Tuning a minibinder against PhnH

The target is PhnH, a protein of the bacterial phosphonate C-P lyase system. Every complex described here is a computer model, and every binding outcome is a prediction drawn from those models, not a measurement.

Target sequence: MAVPLMSPQEERNHVTFTALMRALSHPGREQRLPDTGLAAFVAIGDALVDLETSYYTPHDALAAALVRTGARFLSPLQARYQFYPQLHDQHLDHLRVAPTGDYVAPEDSATLVVGCVIGSGPAVELRGPGIRSAIEVRIDGLPAAFWSLRAGTLRYPLGWDVFLVAGDRVIGLPRTTRVEMIE

Starting binder: GEHEEILKFLLEDFLEIPTGSPDIKKAKEELKDMPKVLFFKLAKMYARQKGVPVTREDLEKMYKAFKSN

A model of the two together, with the target as the first chain:
Amino acid sequence: MAVPLMSPQEERNHVTFTALMRALSHPGREQRLPDTGLAAFVAIGDALVDLETSYYTPHDALAAALVRTGARFLSPLQARYQFYPQLHDQHLDHLRVAPTGDYVAPEDSATLVVGCVIGSGPAVELRGPGIRSAIEVRIDGLPAAFWSLRAGTLRYPLGWDVFLVAGDRVIGLPRTTRVEMIE
Amino acid sequence: GEHEEILKFLLEDFLEIPTGSPDIKKAKEELKDMPKVLFFKLAKMYARQKGVPVTREDLEKMYKAFKSN
Repeated sequence: MAVPLMSPQEERNHVTFTALMRALSHPGREQRLPDTGLAAFVAIGDALVDLETSYYTPHDALAAALVRTGARFLSPLQARYQFYPQLHDQHLDHLRVAPTGDYVAPEDSATLVVGCVIGSGPAVELRGPGIRSAIEVRIDGLPAAFWSLRAGTLRYPLGWDVFLVAGDRVIGLPRTTRVEMIE
Repeated sequence: GEHEEILKFLLEDFLEIPTGSPDIKKAKEELKDMPKVLFFKLAKMYARQKGVPVTREDLEKMYKAFKSN
């Protein structure tokens, strides 16, 4: 039997990273994270950002925790990874200016990690790549204008991609996912 | 090479754990409908996690192979 090569921390990082990849590959399907709450945001940051990329967060404790990644802390106009453990109305202006990629490399865009509530609140129907037919999810804890802002920002193939995080659960919402509000 | 390993993990790891689907063929069809921008994002995320540099030409070749499988 092979000896494990990963430390407990490396294994935890691998589990987090795998969940995020699956969340984007299968939008709307809940993936489990090994950490919860603010610790989940820290773990996601540890899994996604490093010296070769950048981050922004308005959350002071999270900003401090992510210094160890070696990534540059930049403004919402430039940061490729942006963390909002709670997304307030004033942050919608940040999302409006977040990088959406360009025609040569549309995937060189922002990735948003946004706190929410999953399982209560408004219902949305999701369709698109990675979804067999449609999936219905209930998402709360977001500014009322979040969905219309997202729709208005996306100019396919340009846009940004979102991880919606609730406790120890995450749902991916890539730019390719169509969202319809239902009630 | 390292890029073929990236493509292999994307195909195998995600196809082998599809949500509730017993039909591997349907899972492959669902994932092969993936648009280029999403594929490039996933491939770049995985490559960076592994410390493997990828060029846009590498990504184009990987996407072409992904669509062929």

The 69-residue binder sits mainly on its third helix. From that helix, Leu42, Met45, Tyr46 and Gln49 cover a greasy patch formed by the target's Phe17, Met21 and Leu24, while Lys41 pairs with target Asp161. The binder's Val37, Phe40 and Lys44, joined by Arg56 from helix 4, meet the target loop running from Val104 to Asp108. Each trial makes one substitution in the working design, the best so far.

Trial 1. Met45→Leu changes a binder residue that packs against the target's Phe17, Met21 and Leu24. Predicted binding is about the same, so methionine stays. Leucine keeps the first two contacts and loses the third, apparently supplying enough hydrophobic surface despite its shorter reach.

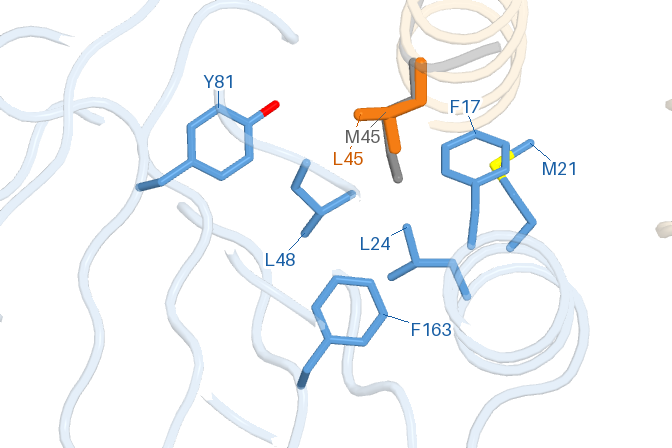
Met45→Leu, with the old side chain in gray, the new one in orange, and target residues including Phe17, Met21 and Leu24 in blue. Each close-up shows one of several predicted models, with close polar atoms joined by dashes; the text counts only contacts that most of the models share.

Trial 2. Asp13→Glu lengthens an acidic side chain in helix 1 that only grazes target Arg22. The variant is a comparable predicted binder and is set aside. Glutamate packs against Arg22, forms a salt bridge with it and makes a backbone hydrogen bond to target His26. These gains may count for little because water competes for exposed polar groups.

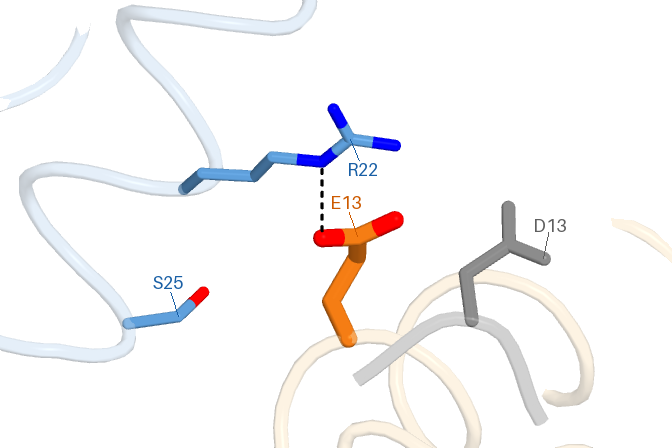
Asp13→Glu near target Arg22 and Ser25, with the old binder laid onto the new pose.

Trial 3. Lys44→Phe replaces a helix 3 lysine that forms salt bridges with target Glu107 and Asp108. This is a poorer predicted binder, and lysine stays. The ring finds no steady contact, and binder Lys41 now lies near the like charge of target Arg175. An acidic loop probably has little to offer an uncharged aromatic group.

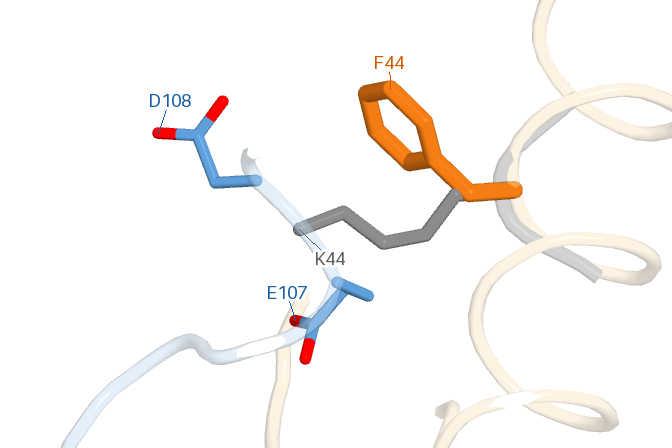
Lys44→Phe beside target Glu107 and Asp108.

Trial 4. Leu31→Asp puts a charge in helix 2, where leucine brushes target Ser25 and His26. The prediction hardly moves, and the working design is unchanged. Aspartate makes no lasting contact, which suggests that the leucine's light touch contributes little.

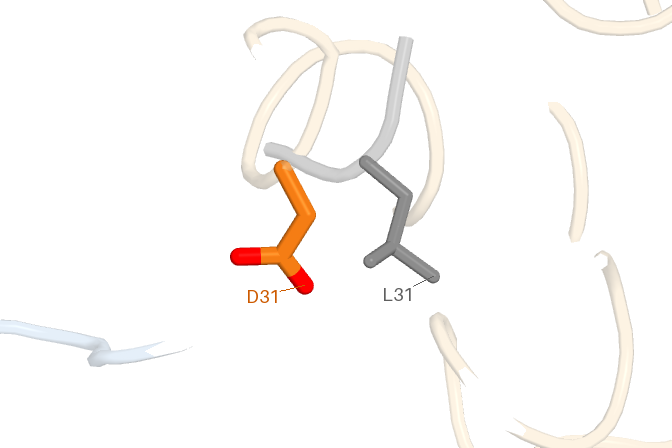
Leu31→Asp, with the old binder laid onto the new pose and no target residue near enough to draw.

Trial 5. Leu59→Tyr enlarges a helix 4 residue that has no steady contact with the target. The result is a poorer predicted binder and is dropped. Tyrosine does not engage the target either, and binder Glu16 gains a salt bridge with target Arg22. The contacts do not explain the decline, though the larger ring might disturb the binder's own packing.

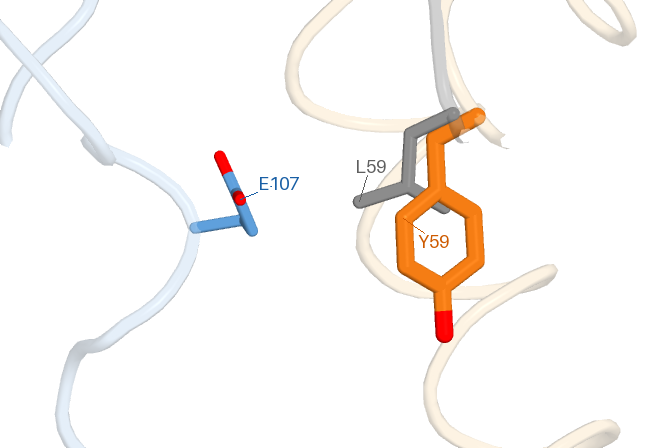
Leu59→Tyr, shown with target Glu107.

Trial 6. Tyr46→Phe removes the hydroxyl from a helix 3 ring that rests on target Phe17 and Met21. The variant is a better predicted binder and becomes the working design. Phenylalanine holds on to Phe17, although its contact with Met21 lapses, as does that of binder Met45 with target Leu24. Elsewhere, binder Ile17 now packs on target Thr18 and Met21, and binder Met34 on target Ser25. A fully nonpolar ring may suit this patch and let its neighbors settle closer.

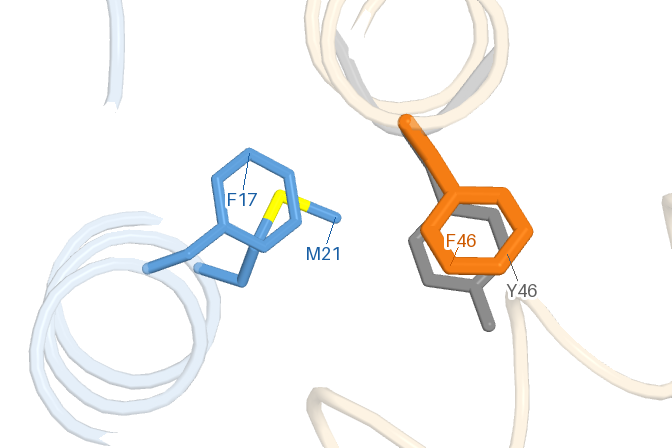
Tyr46→Phe against target Phe17 and Met21.

Trial 7. Met45→Leu is tried with Phe46 in place, where the methionine touches target Phe17 and Met21. Predicted binding is again level, and methionine remains. Leucine trades Met21 for target Leu48, while binder Arg48 shifts its packing from target Thr53 to Glu52. Either hydrophobic side chain seems to serve.

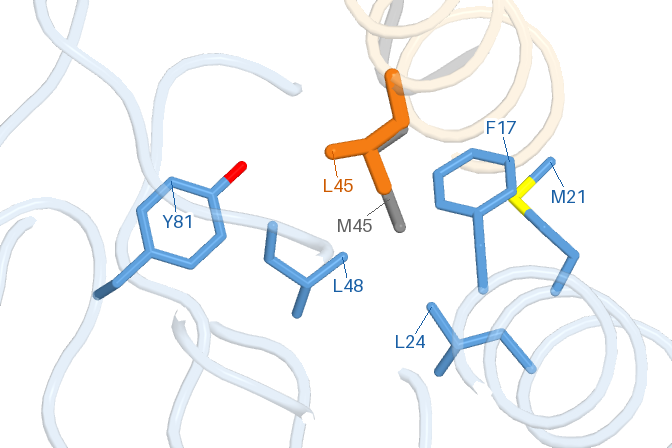
Met45→Leu among target Phe17, Met21, Leu24, Leu48 and Tyr81.

Trial 8. Arg56→Ala trims a helix 4 residue that hydrogen-bonds to the backbone of target Val104, packs on Ala105 and forms a salt bridge with Glu107. It makes a poorer predicted binder, so arginine stays. Alanine loses all three interactions. Helix 1 also rearranges its contacts: the binder's Phe14 and Ile17 let go, while its Phe9 and Asp13 pick up target Met21 and Arg22, respectively. The arginine may therefore help position the whole binder.

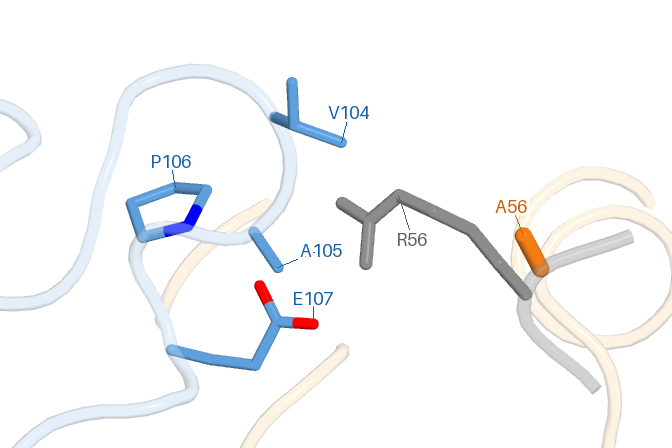
Arg56→Ala beside the target loop from Val104 to Glu107.

Trial 9. Ile17→Lys charges a helix 1 residue that packs on target Thr18 and Met21. The variant is a far poorer predicted binder and is discarded. Lysine makes no steady contact, and the binder's Phe14 and Met34 lose their packing too. New salt bridges from binder Asp13 and Glu30 to target Arg22 and Arg132 do not compensate. The likely cause is that a charged tip prefers water to the surface isoleucine covered.

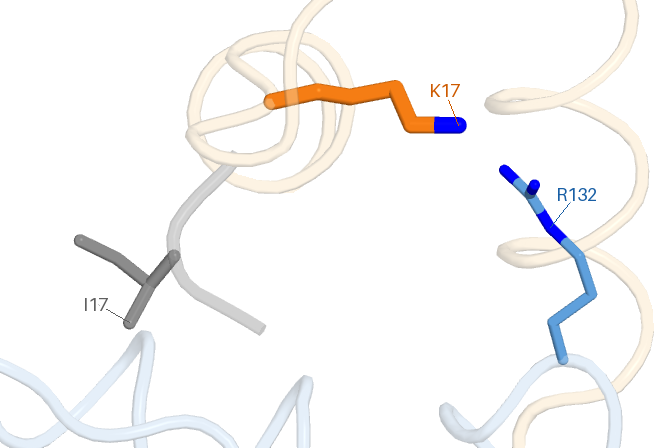
Ile17→Lys, shown with target Arg132 and with the old binder laid onto the new pose.

Trial 10. Arg56→Val puts a short, branched side chain in place of the arginine that meets target Val104, Ala105 and Glu107. A much poorer predicted binder results, and it is not kept. Valine has no steady hold on the loop, the pose shifts, and the binder's Ile17 and Met34 lose their contacts. Valine lacks both reach and charge, and its low helix propensity may add to the cost.

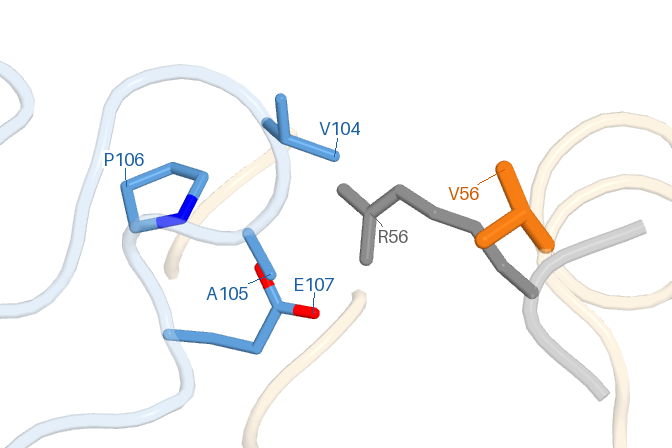
Arg56→Val facing target Val104, Ala105, Pro106 and Glu107.

Trial 11. Arg56→Lys preserves the positive charge that pairs with target Glu107. This is a far poorer predicted binder, and arginine is retained. Lysine keeps the hydrogen bond to the target's Val104 backbone but loses the salt bridge and the Ala105 packing. The pose moves, and binder Ile17 and Met34 again disengage. Arginine's broad guanidinium group can serve several partners at once, which lysine's single amine apparently cannot do here.

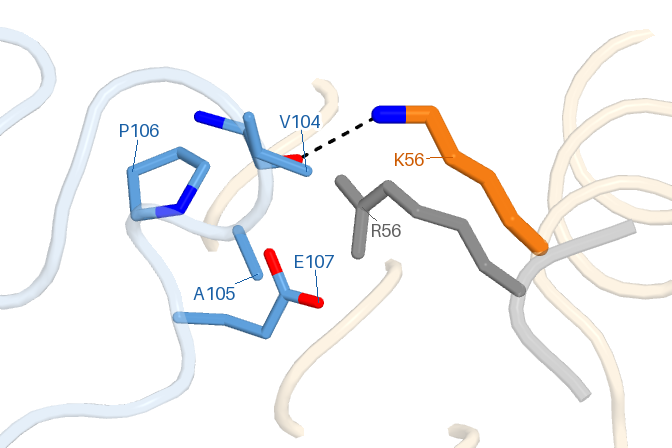
Arg56→Lys next to target Val104 through Glu107.

Trial 12. Phe40→Lys swaps a helix 3 ring that packs on target Glu107 for a positive charge. The variant is a much poorer predicted binder, so phenylalanine stays. Lysine still packs on Glu107 but forms no salt bridge. Binder Phe14 gains a backbone hydrogen bond to target His26, while binder Ile17 and Met34 lose their packing. The ring's bulk may support the binder's shape, and a nearby acid is evidently no guarantee that a base will help.

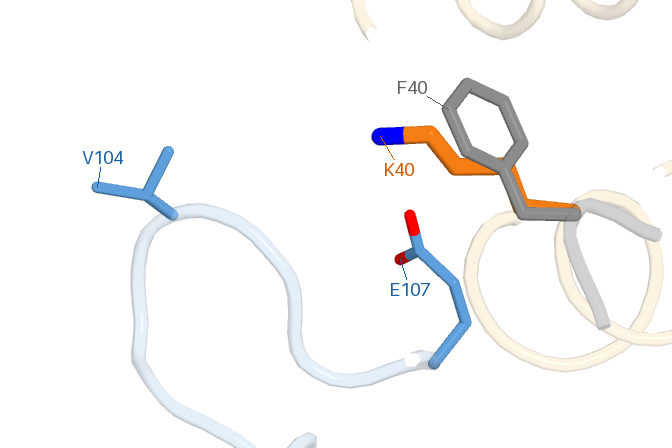
Phe40→Lys near target Val104 and Glu107.

Trial 13. Arg56→Met offers a long, neutral side chain where arginine engages target Val104, Ala105 and Glu107. It gives a far poorer predicted binder and is dropped. Methionine only skims Val104 and Glu107, and the contacts of binder Ile17 and Met34 disappear. Length without arginine's polar head seems insufficient.

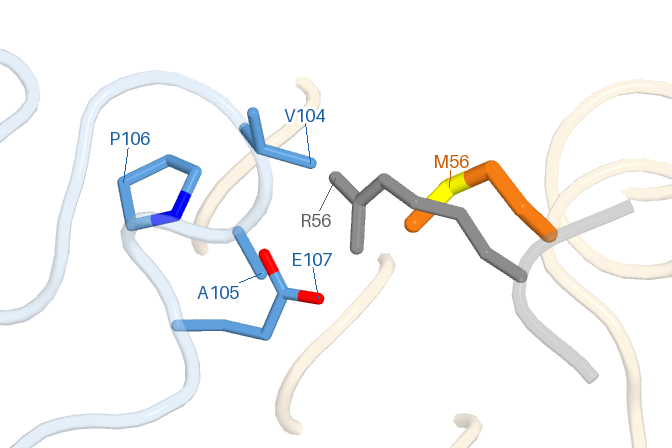
Arg56→Met alongside target Val104 through Glu107.

Trial 14. Pro18→Ser alters a helix 1 residue whose backbone hydrogen-bonds to target His26. The variant is a better predicted binder and takes over as the working design. Serine only lightly touches target Met21, Arg22, Ser25 and His26. Binder Lys41 gains hydrogen bonds to target Ser109 and the Ala110 backbone, though it leaves Leu24 and nears the positive Arg175. Binder Lys44 loses its salt bridge to target Glu107, and binder Met45 its contact with target Phe17. These mixed changes give no clear explanation, but removing proline's backbone constraint may let the binder seat more comfortably.

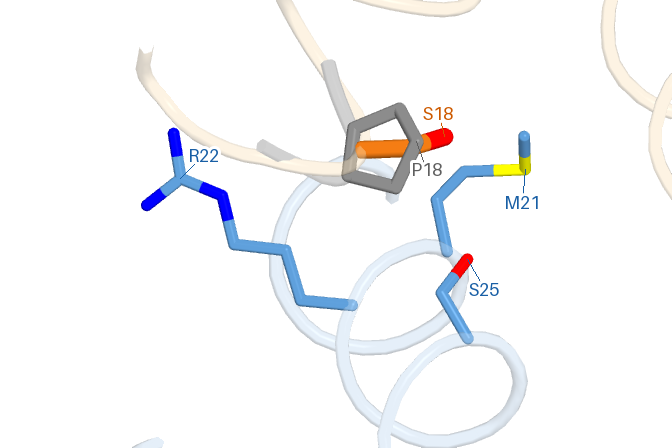
Pro18→Ser near target Met21, Arg22 and Ser25.

Trial 15. Ser18→Val places a hydrophobic group where serine grazes target Met21, Arg22, Ser25 and His26. The two are about equal as predicted binders, so serine stays. Valine packs on Met21, and binder Leu42 reaches target Ser25. Binder Lys41 exchanges its two new hydrogen bonds for packing on target Leu24 and Thr111. This suggests that leaving proline behind matters more than those particular bonds.

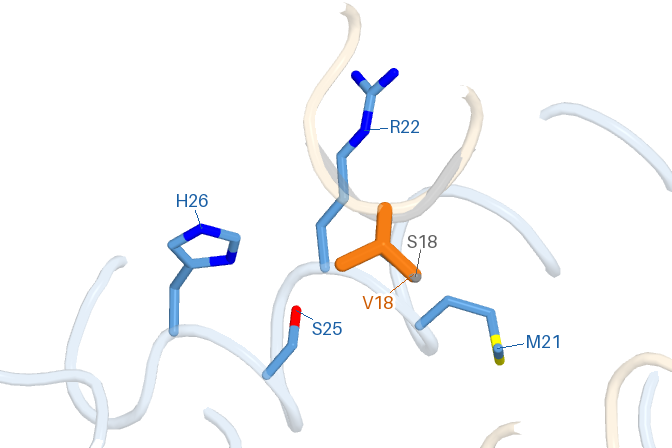
Ser18→Val beside target Met21, Arg22, Ser25 and His26.

The best design overall carries Pro18→Ser/Tyr46→Phe. It is a far better predicted binder than the starting design, and its interface is modeled with confidence.

Final binder: GEHEEILKFLLEDFLEISTGSPDIKKAKEELKDMPKVLFFKLAKMFARQKGVPVTREDLEKMYKAFKSN

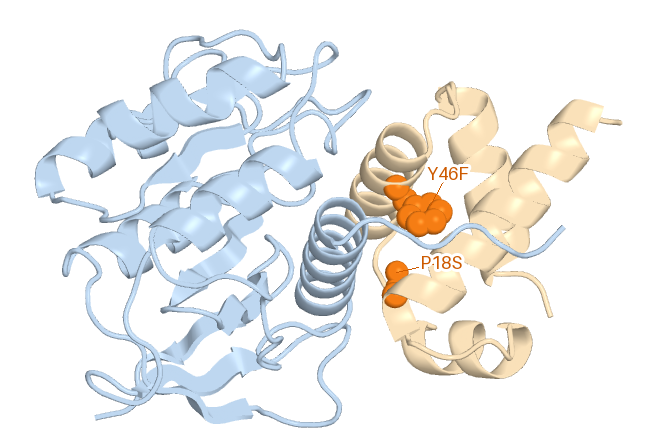
The final complex, with the target in pale blue, the binder in pale orange and the side chains that differ from the start as orange spheres.

On the target's helical patch around Phe17, Thr18 and Met21, the predictions favor nonpolar binder side chains: phenylalanine over tyrosine at 46, and isoleucine over lysine at 17. Methionine and leucine do equally well at 45. At neighboring position 18, serine is preferred to proline, and valine matches serine.

At the target loop from Val104 to Asp108, the predictions favor arginine at binder position 56, where all four replacements fare worse, along with lysine at 44 and phenylalanine at 40. Binder Val37, Leu38, Lys41, Leu42 and Arg48 also carry the modeled interface, but their preferences are untested. The changes to avoid are a positive charge at 17 or 40, an aromatic ring in place of Lys44, tyrosine at 59, and treating lysine as a stand-in for Arg56. Acidic substitutions at the fringe, at 13 and 31, bring no predicted gain.